The target is maltose O-acetyltransferase from Actinomycetota.

Target sequence: MRREGLCAACNAAKTVDERQSILEQLLGSVGELVRIRASFHCDYGYNIRLGNDTFVDFGAVFLDVAPITIGAHVRIGPNVQLLTPVPELDAERRRAGWSKALPITIGDNVWLGGGVIVCPGVNIGENTVVGAGAVVTKDLPPGVLGLGSPARVIRKLS

Starting binder sequence: RTALYAEYKVILEQSDDAFGVFDEYLADATPTLLRLLDNADDDDDDAEEELEEILDDFEEMYELYQRLDAARRAQ

Co-folded model of the target and the binder:
């Protein structure tokens, strides 16, 4: 079954059980008690790994040209984008079709607020909360509140 | 306590969608936090005090969410 058909079927699924079955075929790995609300979009699917009890709200875009690894108990708000493709900044290489992608890693028990954008190559440490609308351009350490565009560490969470 | 905290605490305790409620709280609190961060950088003592109050409220709301979520999921 082709990836294109699985993405469309996932978004058209009418029950939680139907969607879960399709996600297990689409994604590289899916832990127990994972929920993803429609709509959900990805490039390949098989480069995406989700840990147990992770929730992904509406409108997620996971561009998994490189691996996207998401831990357990992660909460991802609506319209979050995880973007592994890196645009080639050299105009000649871009015209020649050169591109690359860098992986994204999200630790356990991370909260990504609605509308968050995570840039290529970013690692977000466990227990970190990222405020709504933030653009995460660099790694965030574990256990912090990050806000803004670009995201900056605001407070260490207890 | 801020008024925002008081409002969302009630909603969170009564809702069966804790994820949605807390996400909305985070979205509502974020612009104020960013504005106060800018003002605190300008040596505005009132802004710094308000910033700390809102950050304390945020941590308490997040802890409340975590307790409610854990209780509902029965870990």
């Amino acid at each position: 079954m082709r990836r294109e058909g699985l993405c469309a079927a996932c978004n058209a699924a009418k029950t939680v059980d139907e969607r879960q079955s399709i996600l297990e075929q689409l994604l590289g790995s899916v832990g127990e008690l994972v929920r993803i609300r429609a709509s959900f979009h990805c490039d390949y699917g098989y480069n995406i790994r989700l840990g147990n009890d992770t929730f992904v709200d509406f409108g997620a875009v996971f561009l998994d040209v490189a691996p996207i690894t998401i831990g357990a108990h992660v909460r991802i708000g609506p319209n979050v984008q995880l973007l592994t493709p890196v645009p080639e900044l050299d105009a000649e290489r871009r015209r020649a079709g050169w591109s690359k992608a860098l992986p994204i890693t999200i630790g356990d028990n991370v909260w990504l607020g609605g509308g968050v954008i995570v840039c290529p190559g970013v690692n977000i440490g466990e227990n970190t909360v990222v405020g709504a609308g933030a653009v995460v351009t660099k790694d965030l350490p574990p256990g912090v509140l990050g806000l803004g565009s670009p995201a900056r560490v605001i407070r260490k969470l207890s | 306590r801020t008024a925002l905290y008081a409002e969302y605490k009630v909603i969170l305790e009564q809702s069966d969608d804790a994820f949605g409620v807390f996400d909305e709280y985070l979205a509502d609190a974020t612009p104020t936090l960013l504005r106060l961060l800018d003002n605190a950088d300008d040596d505005d003592d009132d802004a710094e005090e308000e910033l700390e109050e809102i950050l304390d409220d945020f941590e308490e709301m997040y802890e409340l969410y975590q307790r409610l979520d854990a209780a509902r999921r029965a870990q």

All structures and outcomes here are computed predictions, not experimental measurements.

## Design 1: Leu26Tyr

Problem: Our template, the best design so far, is the starting binder. Its Leu26 rests against target Trp111 and Gly131. Does Leu26Tyr give better predicted affinity?

Solution: No, predicted affinity is poorer, and no reliable pose emerges. Perhaps the larger, more polar tyrosine does not fit.

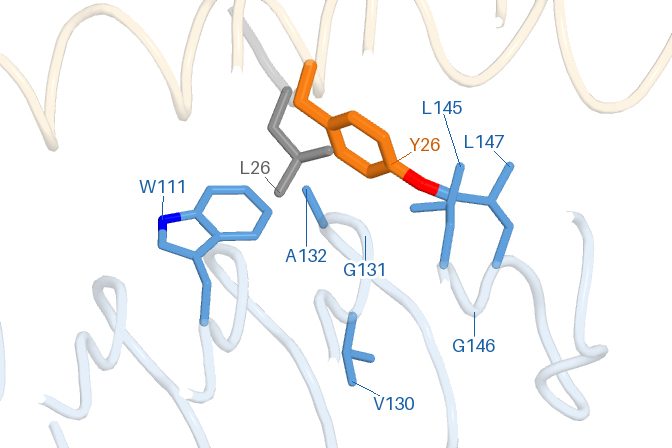
Leu26Tyr, with the old side chain gray, the new one orange and target residues, including Trp111, Gly131 and Leu147, blue. Dashes in these pictures mark polar contacts in a single prediction; the text counts only contacts that most of the models share.

## Design 2: Glu63Leu

Problem: Binder Glu63 only grazes target Ser158. Does Glu63Leu cost us any predicted binding?

Solution: No, predicted binding holds, and the template stays. Leucine finds no lasting contact, so its hydrophobic surface probably goes unused.

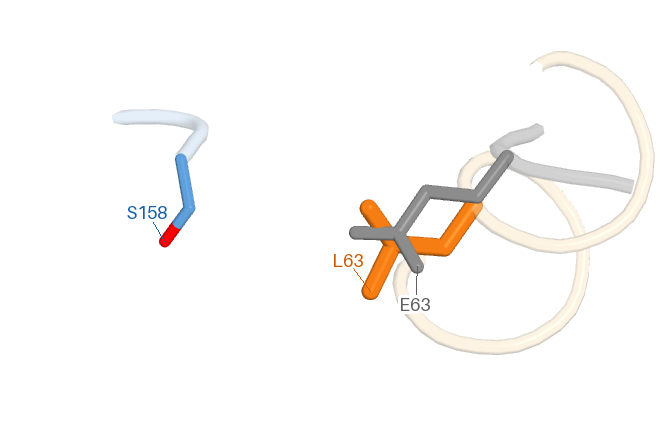
Glu63Leu beside target Ser158.

## Design 3: Leu55Arg

Problem: Binder Leu55 lies against target Ile154 and Arg155. Does Leu55Arg hurt or help modelled binding?

Solution: It hurts, and the binder can no longer be placed with confidence. A likely reason is that a hydrophobic contact gives way to a positive charge beside the target's own arginine.

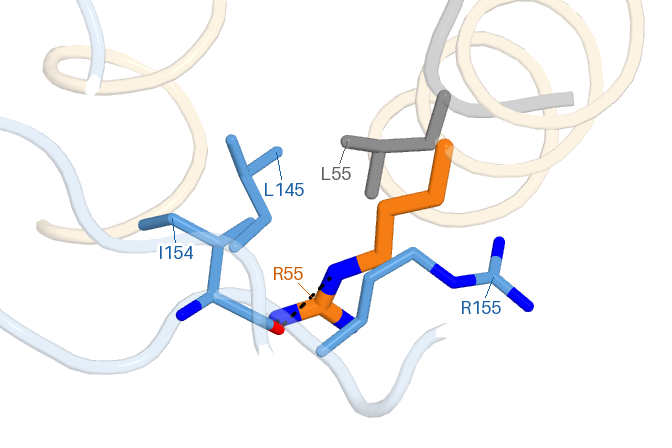
Leu55Arg with target Leu145, Ile154 and Arg155.

## Design 4: Asp23His

Problem: Binder Asp23 brushes target Gly77, Pro78, Trp111, Gly113 and Gly114. Does Asp23His improve predicted affinity?

Solution: No, it is about equal, so Asp23 stays. Histidine settles against target Pro78 and Trp111, but binder Arg73 loses its salt bridge to target Asp53. Gains and losses may cancel.

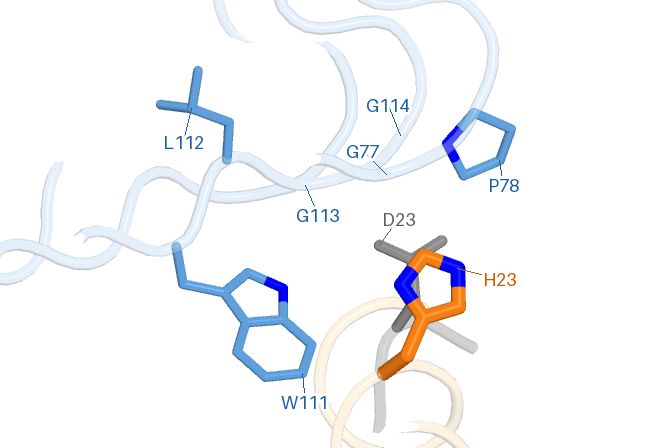
Asp23His with target Pro78, Trp111 and nearby glycines.

## Design 5: Glu52Ile

Problem: Binder Glu52 forms a salt bridge with target Arg155. Does Glu52Ile cost us anything?

Solution: Predicted binding holds, and the template stays. Isoleucine hardly reaches Arg155, while binder Arg72 gains a bridge to target Asp53. The lost bridge may be dispensable because binder Asp56 and Glu59 also pair with Arg155.

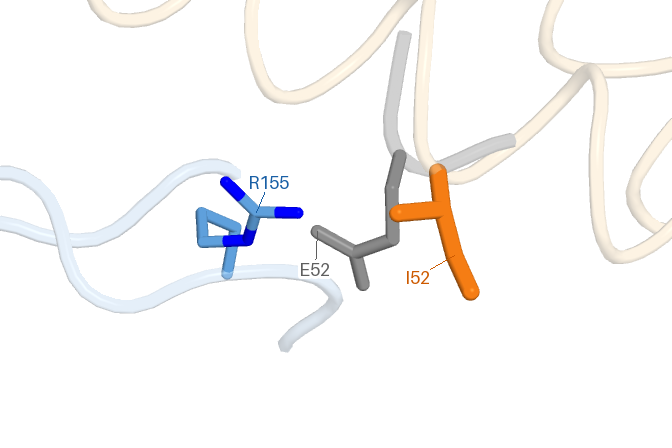
Glu52Ile beside target Arg155.

## Design 6: Glu63Asp

Problem: Return to binder Glu63, just within reach of target Ser158. Does Glu63Asp hurt or help?

Solution: Neither, in the prediction, so we keep glutamate. Aspartate, like leucine before it, makes no stable contact, suggesting that this position contributes little.

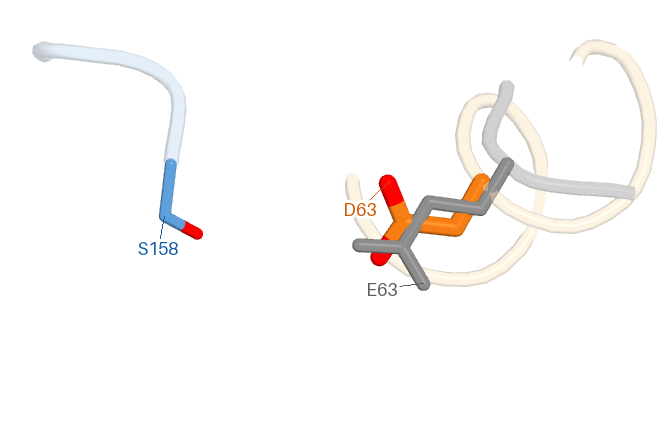
Glu63Asp beside target Ser158.

## Design 7: Gln75Gly

Problem: Gln75, the binder's last residue, has no persistent contact with the target. Does Gln75Gly give better predicted affinity?

Solution: No, it is about equal, and the template stays. Glycine makes no steady contact either, and this end is probably too remote to matter.

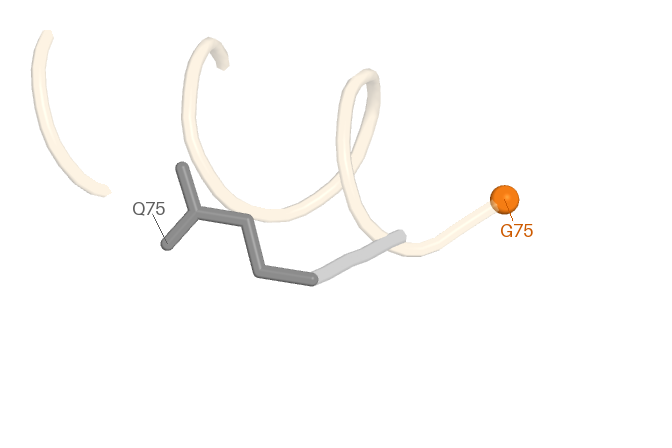
Gln75Gly, with the old binder laid onto the new pose and no target residue close enough to draw.

## Design 8: Tyr62Trp

Problem: Tyr62, in the binder's third helix, leans on target Val129. Does Tyr62Trp cost us any binding?

Solution: No, it brings a large predicted gain and becomes the template. Tryptophan spans target Trp111, Val129 and Leu157, so its broader ring probably covers this hydrophobic patch more fully. Elsewhere, binder Leu26 reaches target Val129, binder Phe58 meets target Leu157, and binder Gln66 hydrogen-bonds to target Asn109.

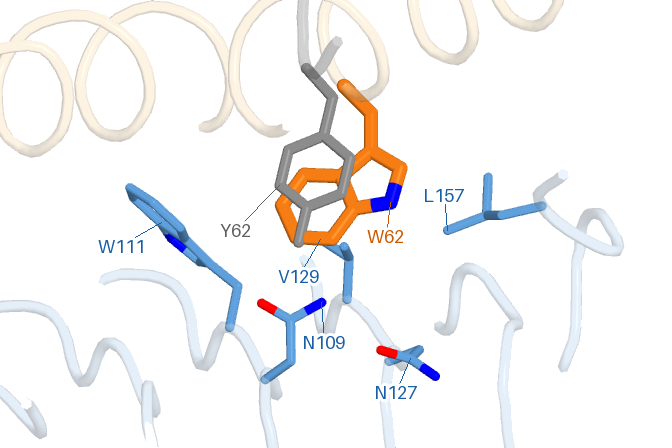
Tyr62Trp with target Asn109, Trp111, Val129 and Leu157.

## Design 9: Leu33Ile

Problem: Leu33, in the binder's second helix, sits against target Leu147. Does Leu33Ile hurt or help?

Solution: It helps predicted binding and joins Trp62 in the template. Isoleucine touches the same Leu147, but contacts shift along the helix. Binder Phe19 gains target Ile76 and Gly77, and binder Asp23 gains target Gly113, while binder Leu26, Leu34 and Leu37 give up some packing. The different branching may seat the helix more favorably.

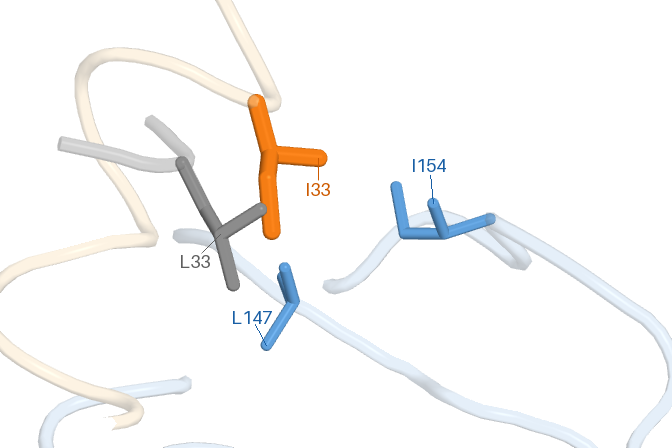
Leu33Ile with target Leu147 and Ile154.

## Design 10: Asp41Lys

Problem: Binder Asp41 lies at the fringe of target Arg152. Does Asp41Lys improve on the new template's predicted affinity?

Solution: No, predicted affinity is poorer. Lysine puts a positive charge near Arg152, and the two probably repel. The packing that binder Phe19 and Asp23 have just gained also disappears.

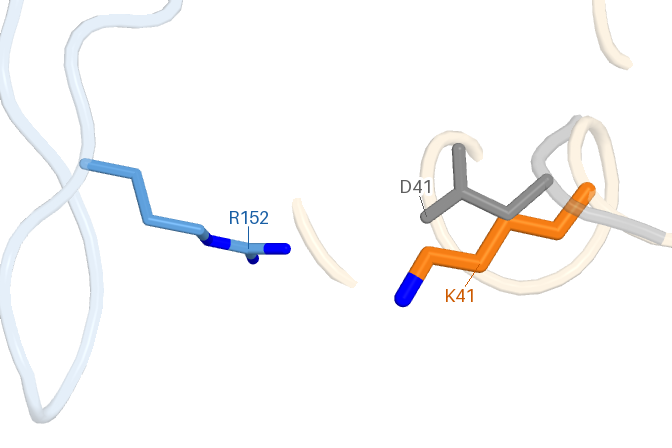
Asp41Lys near target Arg152, with the old binder laid onto the new pose.

## Design 11: Asp56Glu

Problem: Binder Asp56 makes a salt bridge to target Arg155. Is there a cost to Asp56Glu?

Solution: No, modelled binding holds, and the template stays. The longer glutamate only skims Arg155. As at position 52, the remaining acids seem to cover for one lost bridge.

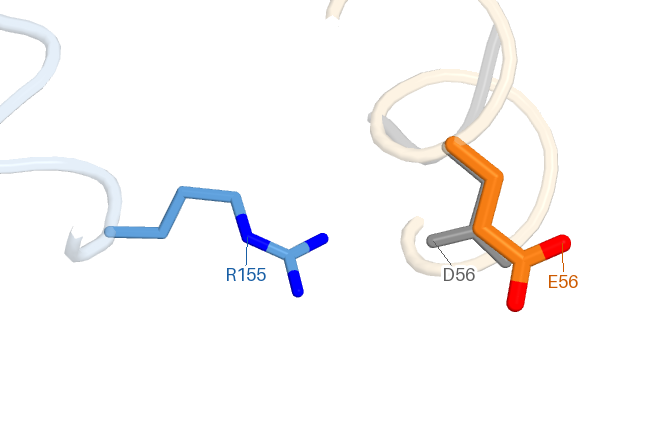
Asp56Glu beside target Arg155.

## Design 12: Leu37Ile

Problem: Binder Leu37 now rests on target Arg152. Does Leu37Ile hurt or help?

Solution: It hurts predicted binding. Isoleucine contacts target Ile154 instead, and binder Phe19 and Asp23 again lose packing. Branching close to the backbone may shift the helix unfavorably here, although the same swap suits position 33.

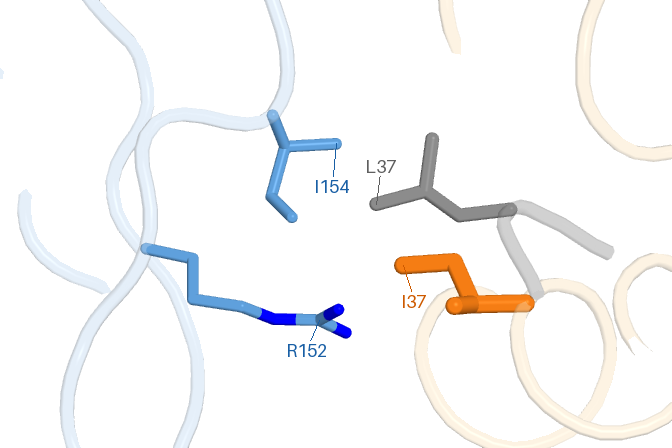
Leu37Ile with target Arg152 and Ile154.

## Design 13: Tyr65Glu

Problem: Binder Tyr65 lies against target Trp111 and hydrogen-bonds to it. Does Tyr65Glu give better predicted affinity?

Solution: No, predicted affinity is far poorer. Glutamate still touches Trp111, but the hydrogen bond is gone. A charged, flexible side chain is probably a poor substitute for an aromatic ring against tryptophan.

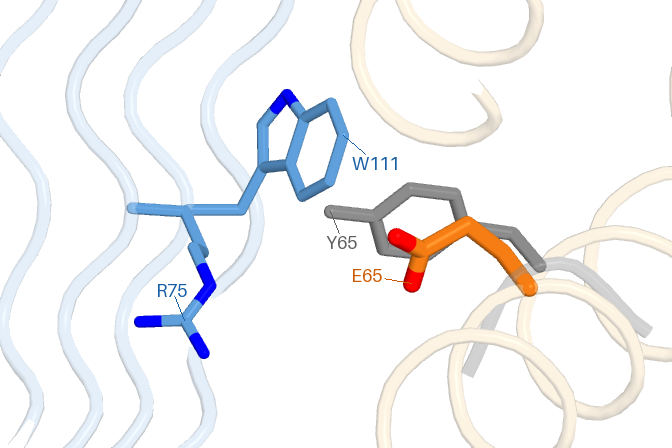
Tyr65Glu with target Arg75 and Trp111.

## Design 14: Asp23Ser

Problem: Binder Asp23 now sits against target Trp111 and Gly113 and hydrogen-bonds to the backbone of Gly114. Does Asp23Ser cost us anything?

Solution: Yes, predicted binding weakens. Serine keeps only Trp111 and may be too short for the backbone bond. Histidine's neutral result belongs to the starting template, where Asp23 has no such bond to lose.

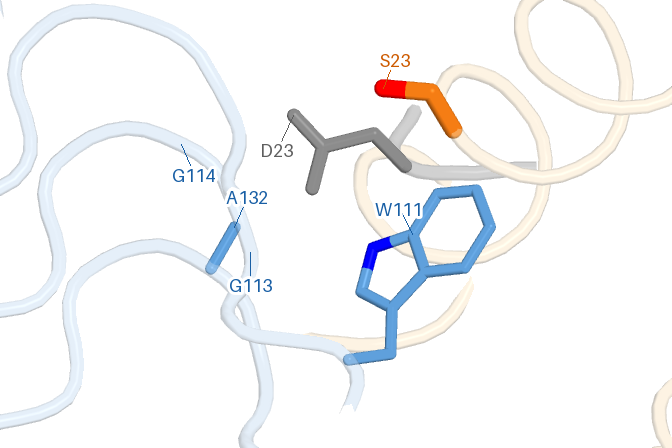
Asp23Ser with target Trp111, Gly113, Gly114 and Ala132.

## Design 15: Leu34Met

Problem: Binder Leu34 makes glancing contact with target Leu147, Gly148, Arg152 and Ile154. Does Leu34Met hurt or help modelled binding?

Solution: Neither, so leucine stays. Methionine lies more closely against Leu147, Arg152 and Ile154, and the contacts do not explain why this brings no gain.

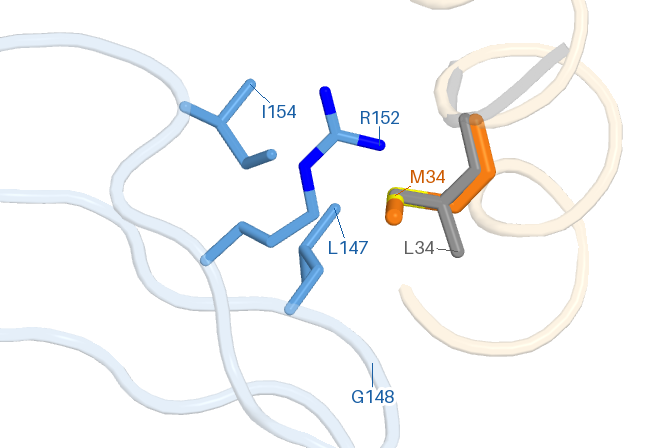
Leu34Met with target Leu147, Gly148, Arg152 and Ile154.

## Design 16: Phe22Leu

Problem: Binder Phe22 presses against target Trp111. Does Phe22Leu improve predicted affinity?

Solution: No, it is poorer. Leucine still meets Trp111, but binder Tyr65 loses its hydrogen bond to that residue. The phenyl ring may both match tryptophan better and support the neighboring contacts.

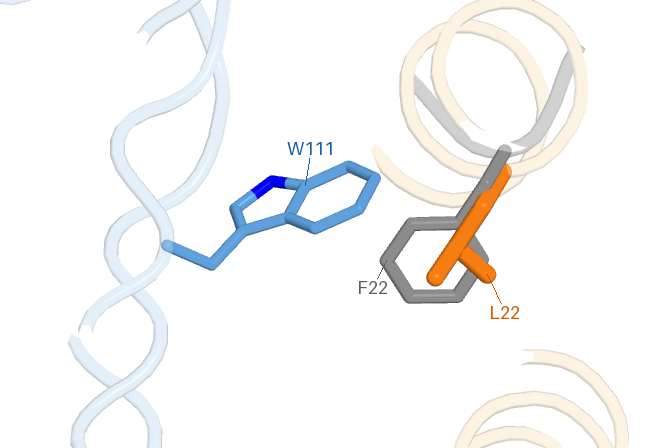
Phe22Leu beside target Trp111.

## Design 17: Ile33Val

Problem: Binder Ile33 contacts target Leu147. Does Ile33Val cost us any binding?

Solution: Yes, the predicted loss is large. Valine still touches Leu147, but binder Phe19 and Asp23 lose the packing that arrives with isoleucine. Since isoleucine beats both leucine and valine, its length and its branching probably matter together.

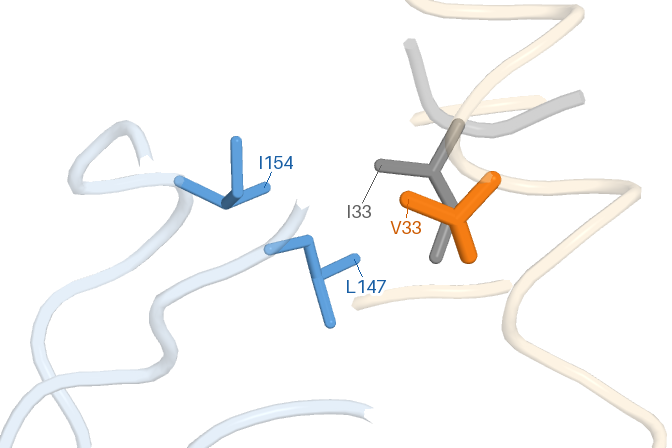
Ile33Val with target Leu147 and Ile154.

## What this target wants

The best design carries Tyr62Trp and Leu33Ile. It is predicted to bind far better than the starting binder, with a confidently modelled interface.

Final sequence: RTALYAEYKVILEQSDDAFGVFDEYLADATPTILRLLDNADDDDDDAEEELEEILDDFEEMWELYQRLDAARRAQ

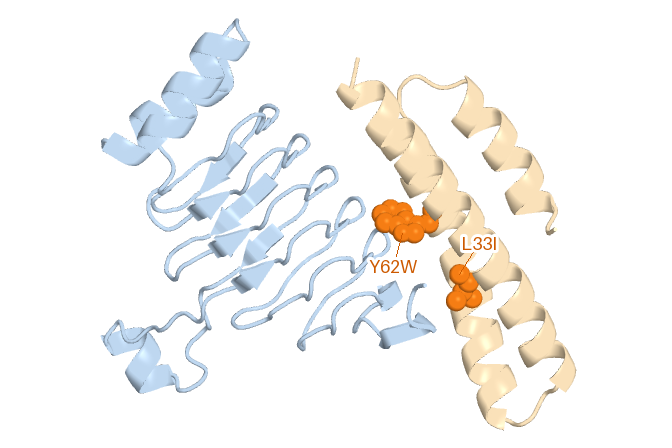
The final complex, with the target pale blue, the binder pale orange and the changed side chains, Ile33 and Trp62, as orange spheres.

The predictions favor aromatic binder residues around target Trp111: phenylalanine at 22, tyrosine at 65 and tryptophan at 62, which also covers target Val129. Nearby, they favor aspartate over serine at binder position 23, where it bonds to the target backbone.

Along the target strands bearing Leu145, Leu147, Arg152 and Ile154, they favor aliphatic side chains of particular shapes: leucine at binder positions 26, 37 and 55, and isoleucine at 33.

Binder acids face the target's arginines: Asp38 pairs with Arg152, Asp69 with Arg75, and Glu52, Asp56 and Glu59 with Arg155. The bridge from either 52 or 56 appears expendable, and the changes tried at 34, 63 and 75 make little difference.

The predictions argue against positive charge near target Arg152 or Arg155, against removing aromatic rings beside target Trp111, and against tyrosine at binder position 26, valine at 33 or isoleucine at 37.